# Minibinder design against an archaeal glycosyltransferase 2-like domain

The surface covered by the binder consists of a β-strand near the target's C-terminus, with helices on either side. The target is a glycosyltransferase 2-like domain-containing protein from Candidatus Altarchaeales, and the sequence used may be just one domain of it. All structures and effects on binding described here were computed, and none was measured.

Target sequence: MDKKISIIIPAYNEEKYIETTLSKLKEIKNREYENLEILVVENGSTDMTYEISKRYADADKNFKAFHLGKASAAIATNFGAKQATGEILMDTYTF

Starting minibinder, 77 residues: MKLVKSLYRIGGNVFLPVAPEGYEPPSEDDIKEIIFVEDNKLFLEEDAEFAPFGALIQAKTEEDAEKALKIYEKLIQ

In silico complex, binder last:
């Protein structure tokens, strides 16, 4: 019934903010819009950004986490777009 | 946070750039300079400096784009 929405999150050194973003998306998925695909594309972080994102992906099939070497946000976004399977695509930043 | 948005039709798709109030979303010309379309998906040029600072939504219809916008609005509360 609901079309799949793929949310692409390029992430670089976002350890302070990424869990807030992902926990909100998990709540939205559980309560409001179940057919979400959340793709975190980490692009060369030196902090806990990927480890936090991977924890969400390991726990919930709606979440996917990727880590790239050093790359621009545009490259990370494009990588996420290629992995995305949703009819509706949303590129966004973490807070 | 209050959002500003625009809506454009490019290549059979609806594109909805969204920015926080106080910022202007990219114009249609700005978007055309920094994007290309492959398999009906939006991609950014590798050196794009304006890609996206709020959200950029792509869908087949305006109704579908609004669904993603509502999720984004809740995300930034």
């Amino acid at each position: 019934m609901d079309k799949k929405i793929s949310i692409i999150i390029p992430a670089y050194n976002e350890e302070k903010y990424i869990e807030t973003t992902l926990s909100k998306l998990k709540e939205i998925k559980n309560r409001e819009y179940e057919n979400l695909e959340i793709l975190v594309v980490e692009n060369g972080s030196t902090d806990m950004t990927y480890e936090i994102s991977k924890r969400y992906a390991d726990a919930d099939k709606n979440f996917k986490a990727f880590h790239l070497g050093k790359a621009s946000a545009a490259i990370a976004t494009n990588f996420g777009a290629k992995q995305a399977t949703g009819e509706i695509l949303m590129d966004t930043y973490t807070f | 946070m209050k959002l500003v948005k625009s809506l454009y039709r490019i290549g059979g798709n609806v594109f909805l750039p969204v920015a926080p109030e106080g910022y202007e979303p990219p114009s249609e010309d700005d978007i055309k300079e920094i994007i290309f379309v492959e398999d009906n998906k939006l991609f950014l040029e590798e050196d794009a400096e304006f890609a996206p600072f709020g959200a950029l939504i792509q869908a087949k219809t305006e109704e579908d784009a609004e669904k993603a916008l509502k999720i984004y609005e809740k995300l930034i509360q």

In the starting model, binder strand 5 paired with the target strand spanning Ile88 to Tyr93. Binder strand 4 lay against the target helix containing Asn78, while binder helix 2 covered a largely hydrophobic patch around target Leu25 and Ile28. Every mutation below is in the binder and was made on the parent, meaning the best design up to that step.

## 1. Phe53Tyr

Phe53, in strand 5, only grazed target Tyr93. With Phe53Tyr, binding was predicted to be comparable, and the parent was kept. The tyrosine made the same marginal contact, so its added hydroxyl apparently had little to engage.

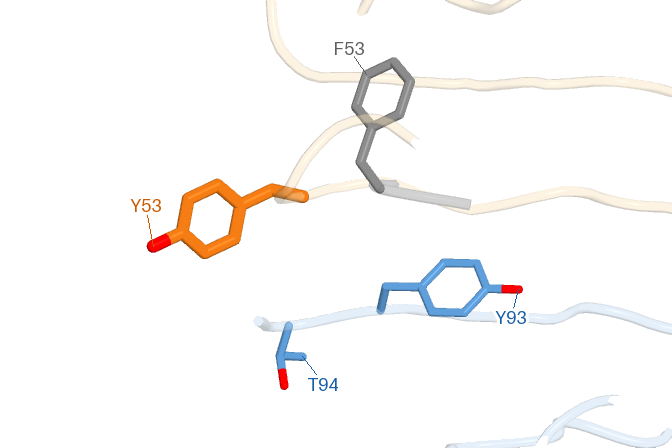
Phe53Tyr near target Tyr93 and Thr94, with the old side chain in gray, the new one in orange and target residues in blue. Dashes in these pictures mark polar contacts in a single prediction; some don't hold up in repeat predictions, and the text doesn't count them.

## 2. Asp64Tyr

Asp64, in helix 2, rested against target Lys3 and Ile88 and formed a salt bridge with the lysine. The Asp64Tyr mutant looked like a wash in the prediction and was set aside. Tyrosine touched both residues without the salt bridge, suggesting that the charge pair was dispensable or that the ring compensated for it.

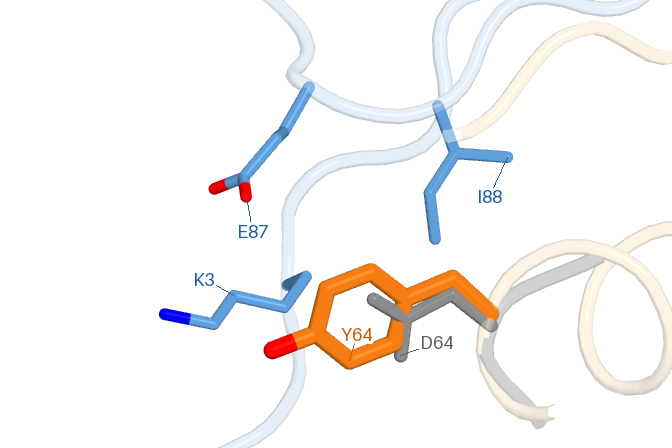
Asp64Tyr with target Lys3, Glu87 and Ile88.

## 3. Tyr72Phe

Tyr72, in helix 2, leaned on target Met90. For the Tyr72Phe variant, modelled binding was unchanged, so the parent stayed. Phenylalanine kept that contact and also reached target Phe95. The hydroxyl seemed unnecessary in this nonpolar setting.

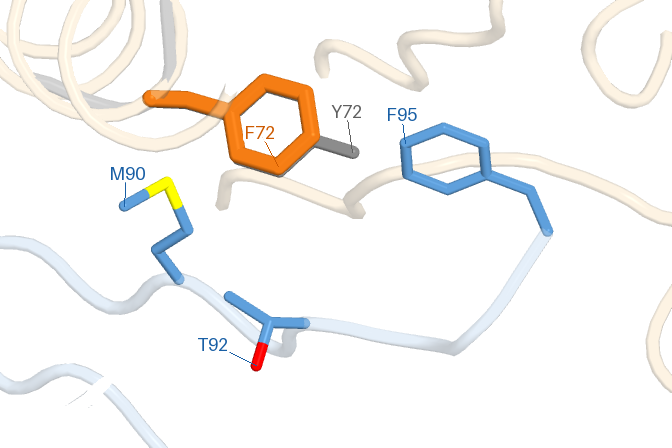
Tyr72Phe with target Met90, Thr92 and Phe95.

## 4. Ala59Phe + Ala68Gly + Tyr72Phe

Ala59, in strand 5, sat against target Ile88, while Ala68 and Tyr72, in helix 2, met target Ile5 and Met90 respectively. With all three mutations, binding was expected to be poorer, and they were dropped.

Phe59 found no stable target contact, Gly68 only brushed target Ile5 and Met90, and Phe72 behaved as before. Since Tyr72Phe alone had been neutral, the alanine replacements were the likelier cause. A ring may not fit at 59, and glycine both removes a methyl group and tends to destabilize helices.

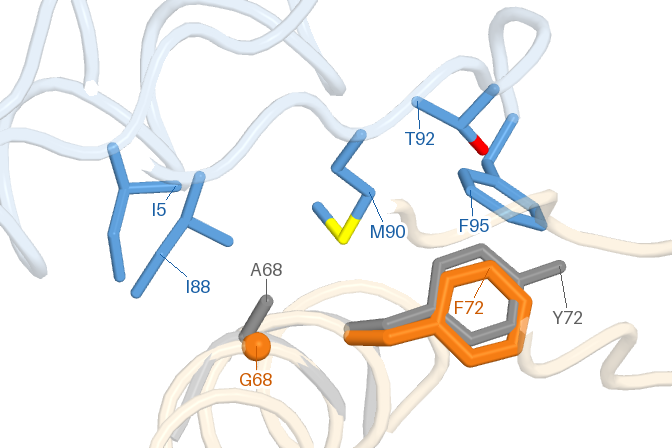
Tyr72Phe and Ala68Gly with target Ile5, Ile88, Met90, Thr92 and Phe95.

## 5. Ala55Val

Ala55, in strand 5, contacted target Met90. In the model, Ala55Val looked neither better nor worse, and it was not retained. Valine also reached target Thr92, but binder Gly54 lost its backbone hydrogen bond to that residue and binder Ile76 left target Phe95. The gain and losses may have cancelled.

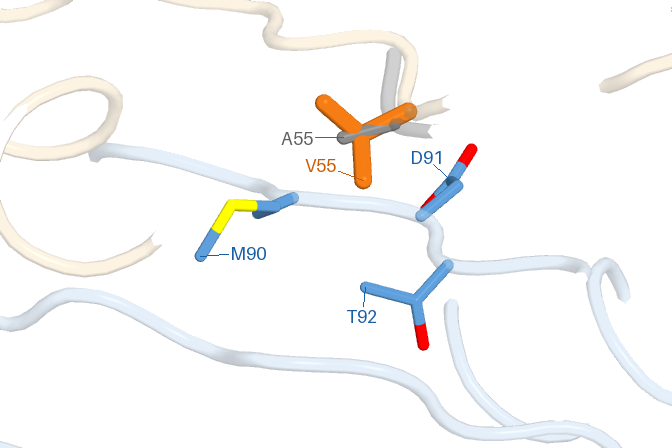
Ala55Val with target Met90, Asp91 and Thr92.

## 6. Tyr72Leu

This step changed Tyr72, the helix 2 residue lying on target Met90, to leucine. Predicted binding held steady, as did the parent. Leucine preserved the contact, and binder Ala68 now met the same methionine. Together with step 3, this suggested that position 72 did not need an aromatic ring to cover this spot.

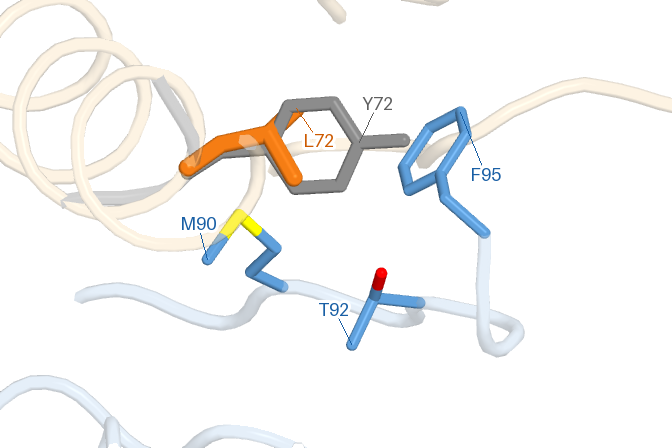
Tyr72Leu with target Met90, Thr92 and Phe95.

## 7. Gln58Met

Gln58, in strand 5, shared a backbone hydrogen bond with target Leu89. With Gln58Met, binding was predicted to be better, and this variant became the parent.

The backbone bond remained, and binder Lys41 gained a hydrogen bond to the backbone of target Lys82. A less polar side chain may suit the surroundings of that leucine, but methionine made no new contact itself, so the reason was unclear.

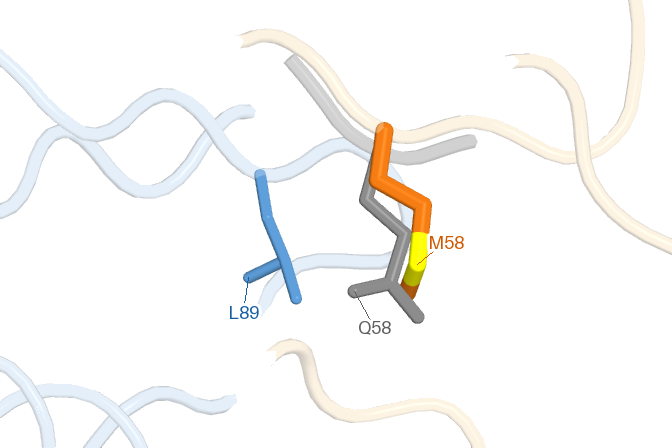
Gln58Met beside target Leu89.

## 8. Pro17His + Leu42Phe + Gly54Ser

Pro17, in strand 2, had no lasting target contact. Leu42, in strand 4, skimmed target Ala81, Leu89 and Asp91, and the backbone of Gly54, in strand 5, hydrogen-bonded to target Thr92. The triple mutant looked like an improvement in the prediction and became the new parent.

His17 stayed off the interface, Phe42 settled against target Leu89 and Asp91, and Ser54 paired backbone to backbone with target Tyr93. Binder Lys41, Leu44 and Glu46 engaged target Leu89, Tyr93 and Ile75 respectively, while binder Leu75 lost touch with target Phe95. Fuller packing and longer strand pairing were plausible reasons, though no mutation was tested alone.

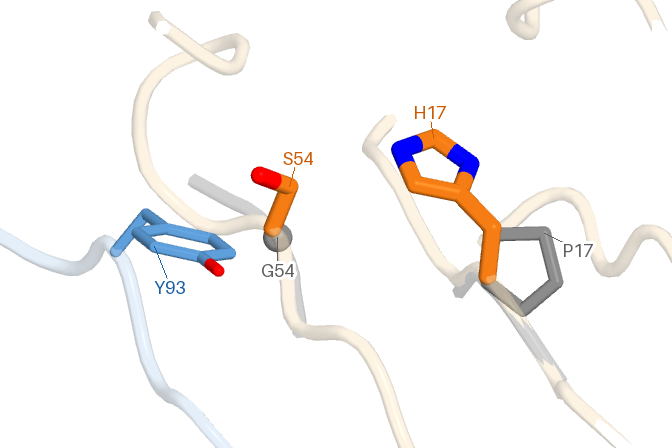
Gly54Ser and Pro17His, shown with target Tyr93.

## 9. Phe53Tyr

In the current parent, Phe53 shared a backbone hydrogen bond with target Tyr93 and lay against target Thr94. For Phe53Tyr on this background, computed binding stayed level, and the mutation was left out. Both contacts survived, as might be expected when only the tip of the ring changes.

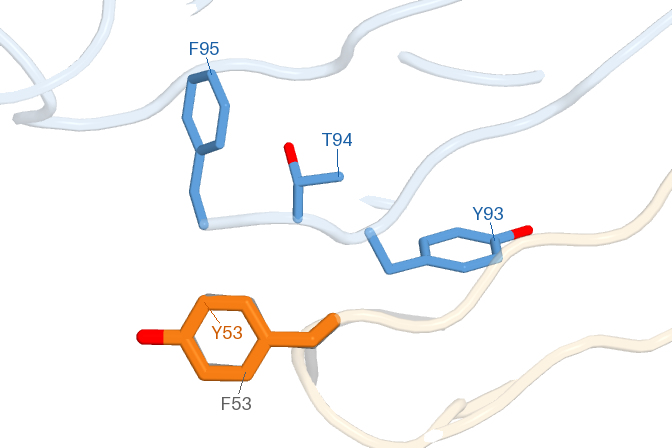
Phe53Tyr with target Tyr93, Thr94 and Phe95.

## 10. Val4Ile

Val4, in strand 1, made no consistent contact with the target. With Val4Ile, binding was expected to be comparable, and the parent was unchanged. Isoleucine also stayed clear of the target. Binder Tyr72, Leu75 and Ile76 all picked up target Phe95, but without a predicted benefit.

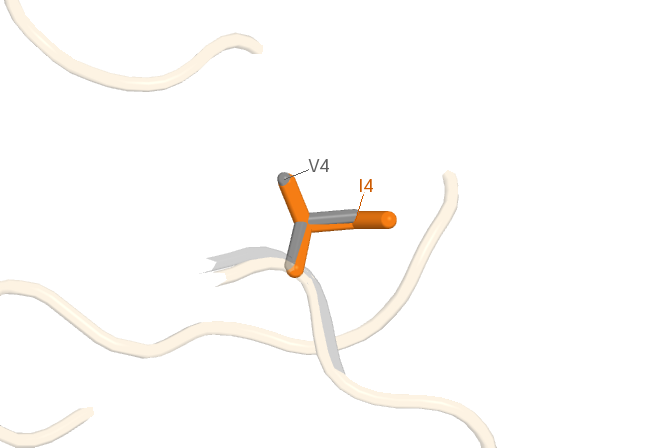
Val4Ile, with no target residue close enough to be drawn.

## 11. Glu45Ser

Glu45, in the loop after strand 4, just brushed target Ala74. The Glu45Ser mutant looked equivalent in the model and was not adopted. Serine made the same faint contact, so the acidic side chain probably contributed little.

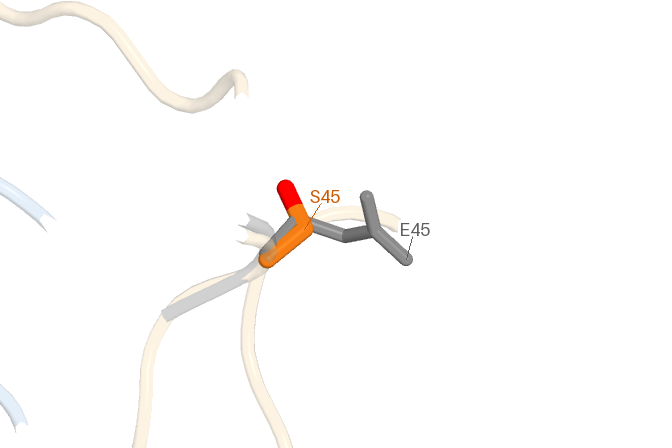
Glu45Ser, with no target residue near enough to appear.

## 12. Phe43Leu + Ala51Asp + Leu75Trp

Phe43, in strand 4, covered target Asn78, Ala81 and Lys82, and the loop residue Ala51 grazed target Tyr93. Leu75, in helix 2, nestled against target Thr21, Lys24 and Leu25, with a backbone hydrogen bond to the lysine. For this variant, predicted binding deteriorated, and the parent was kept.

Leu43 no longer reached target Ala81, and Asp51 remained peripheral. Trp75 extended to target Ile7, Ile9, Thr92 and Thr94 but gave up target Lys24. Binder Lys41, Leu44 and Ile71 also lost contacts. The bulky indole may have shifted the binder, although the other mutations could equally have been responsible.

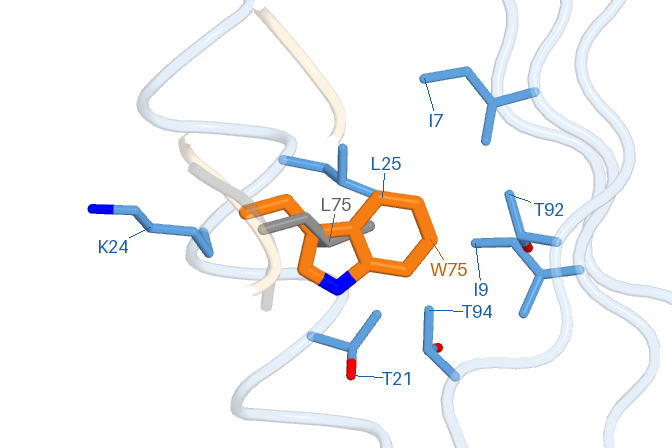
Leu75Trp with target Ile7, Ile9, Thr21, Lys24, Leu25, Thr92 and Thr94.

## 13. Leu56Val + Met58Arg + Ile71Gln

In strand 5, Leu56 and Met58 paired with the backbone of target Asp91 and Leu89 respectively, and Leu56 also touched target Tyr93. Ile71, in helix 2, sat among target Ile28, Tyr33 and Leu36. With these mutations, binding was predicted to be poorer, so none was carried forward.

The strand pairing held, and Arg58 added contact with target Leu89 and a salt bridge to target Asp91. However, Val56 lost target Tyr93, Gln71 lost target Leu36, and binder Lys41 and Phe42 came away from target Leu89. Reduced hydrophobic packing, including a polar amide placed in a nonpolar patch, may have outweighed the new charge pair.

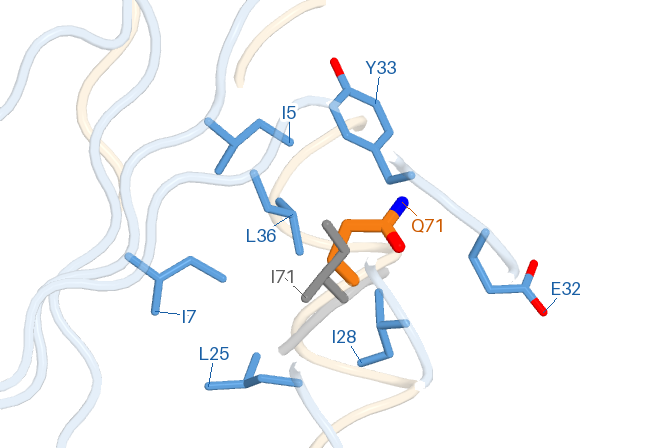
Ile71Gln with nearby target residues, including Ile28, Tyr33 and Leu36.

## 14. Phe42His + Leu44Gln + Glu46Val

Phe42 rested on target Leu89 and Asp91. Leu44, also in strand 4, contacted target Ala74, Thr77 and Tyr93, and its backbone hydrogen-bonded to target Asn78. The loop residue Glu46 touched target Ile75. In the prediction, this mutant looked like a step backward, and it was discarded.

His42 moved to target Asn78, Gln44 only skimmed that residue, and Val46 merely grazed target Ala74. Binder Phe43 gained a backbone bond to target Asn78 but left target Lys82, and binder Lys41 lost its bonds to target Ala81 and Lys82. Making positions 42 and 44 more polar probably loosened strand 4.

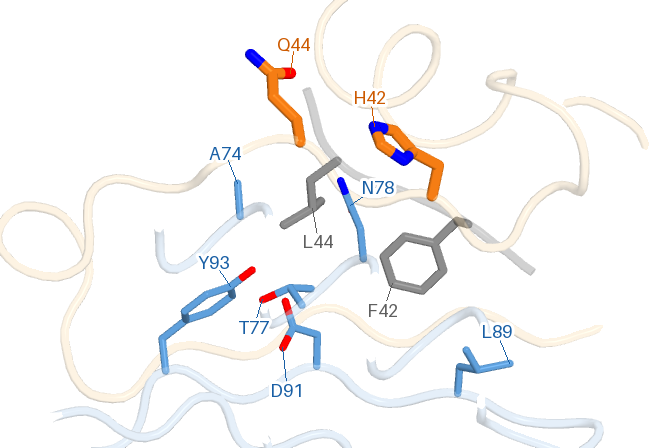
Leu44Gln and Phe42His with target Ala74, Thr77, Asn78, Leu89, Asp91 and Tyr93.

## 15. Phe42Leu + Ala51Gln + Ala68Leu

Phe42 lay against target Leu89 and Asp91, Ala51 was at the fringe of target Tyr93, and Ala68 met target Ile5. For the combined variant, modelled binding weakened, and the parent stayed.

Leu42 reverted to glancing contacts and Gln51 remained marginal. Leu68 spread onto target Ile7, Ile88, Leu89 and Met90, yet binder Lys41 and Glu46 lost contacts. Removal of the ring at 42, crowding at 68, or both could explain the result.

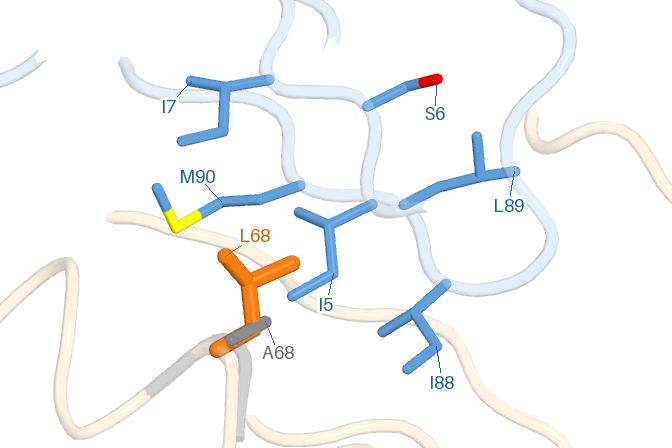
Ala68Leu with target Ile5, Ser6, Ile7, Ile88, Leu89 and Met90.

## 16. Glu24Pro

Binder Glu24 sat in a loop without a stable target contact. With Glu24Pro, binding was expected to be comparable, and the mutation was not kept. Proline was likewise off the interface, where the loop seemed to tolerate its rigidity.

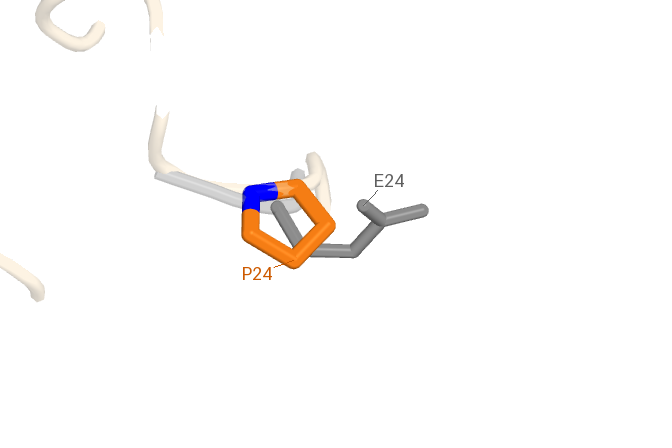
Glu24Pro, with no target residue within drawing range.

## 17. Glu46Ser + Phe53Lys + Leu56Ile

Glu46 touched target Ile75. Phe53 and Leu56 paired with the target strand, their side chains meeting target Thr94 and Tyr93 respectively. The mutant came out as a draw in the prediction, leaving the parent in place.

All three side-chain contacts disappeared, as did those of binder Leu44 with target Tyr93 and binder Ile71 with target Leu36, while binder Ile76 gained target Thr94. Lys53 and Ile56 kept their backbone hydrogen bonds, which probably mattered more than their side chains.

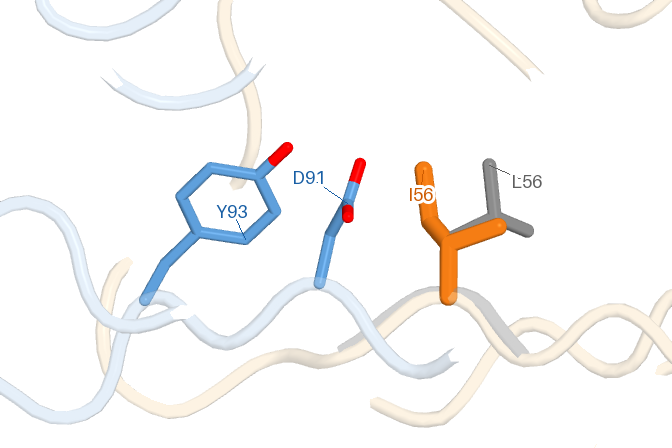
Leu56Ile with target Asp91 and Tyr93.

## 18. Glu46Ala + Phe53Leu + Lys67Tyr

Glu46 contacted target Ile75, Phe53 engaged target Tyr93 and Thr94, and Lys67, in helix 2, leaned on target Tyr33. For this variant, predicted binding persisted unchanged, and it was set aside.

Ala46 only brushed target Ala74, Leu53 kept both interactions, and Tyr67 added target Met1. Binder Leu44, Ile71 and Leu75 lost target Tyr93, Leu36 and Lys24 respectively. The mutated positions appeared permissive, though opposing effects could have been hidden.

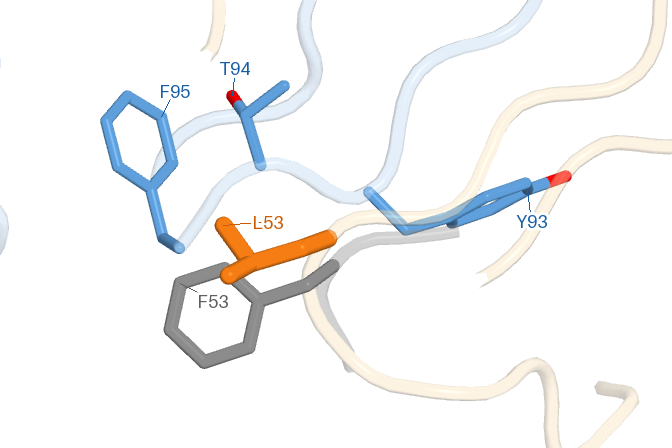
Phe53Leu with target Tyr93, Thr94 and Phe95.

## 19. Leu44Pro

Leu44 fitted against target Ala74, Thr77 and Tyr93, with a backbone hydrogen bond to target Asn78. With Leu44Pro, binding was predicted to be far poorer, and the parent was kept.

Proline retained only a faint contact with target Ala74, and binder Lys41 lost its bond to target Ala84. New contacts from binder Phe50 and Met58 did not compensate. Proline lacks both a backbone NH and leucine's reach, and it distorts strands, so it probably disrupted hydrogen bonding and packing together.

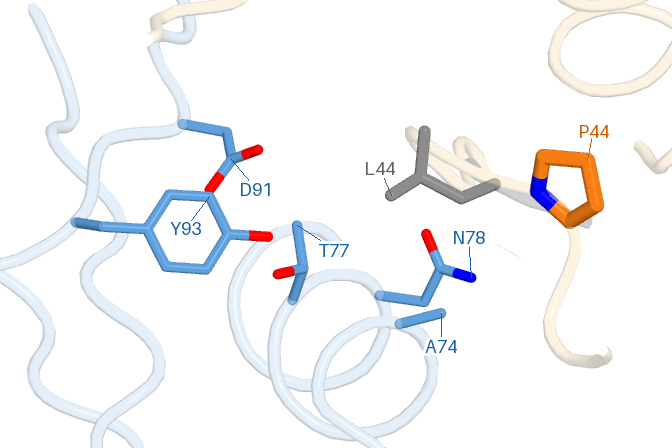
Leu44Pro with target Ala74, Thr77, Asn78, Asp91 and Tyr93.

## The best design

The best design was the parent established in step 8, carrying Pro17His + Leu42Phe + Gly54Ser + Gln58Met. Its predicted binding was far better than that of the starting design, and its interface was modelled with confidence.

Final sequence: MKLVKSLYRIGGNVFLHVAPEGYEPPSEDDIKEIIFVEDNKFFLEEDAEFAPFSALIMAKTEEDAEKALKIYEKLIQ

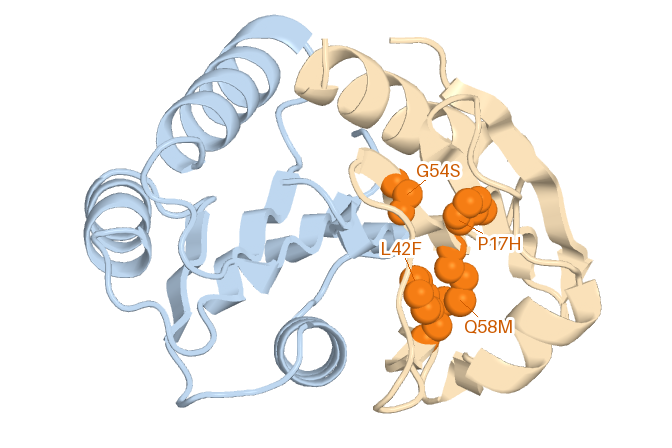
The whole final complex, with the target in pale blue, the binder in pale orange and side chains that differ from the start as orange spheres.

## What this target wants from a binder

The predictions favored a binder strand whose backbone pairs with target Leu89, Asp91 and Tyr93, here through positions 53, 54, 56 and 58. Methionine was preferred to glutamine at 58, the only gain traced to a single mutation. Serine at 54 came with a favorable combination, while 53 accepted aromatic, aliphatic and charged side chains.

On strand 4, the predictions favored hydrophobic residues: phenylalanine at 42 against target Leu89, phenylalanine at 43 against the target helix, and leucine at 44 with its backbone bonded to target Asn78. Binder Lys41 supplied further hydrogen bonds to the target backbone.

On helix 2, the favored design had medium aliphatic side chains at 71 and 75, facing the patch around target Leu25 and Ile28. Tyrosine, phenylalanine or leucine at 72 covered target Met90. Alanine remained the choice at 68, and at 59 in strand 5.

Proline at 44 was the clearest thing to avoid. Polar residues at 42, 44 or 71, bulky ones at 59, 68 or 75, and glycine at 68 were also suspect, but only on the evidence of combined mutations. Extra contacts or a new salt bridge did not reliably improve predicted binding when existing packing was lost elsewhere.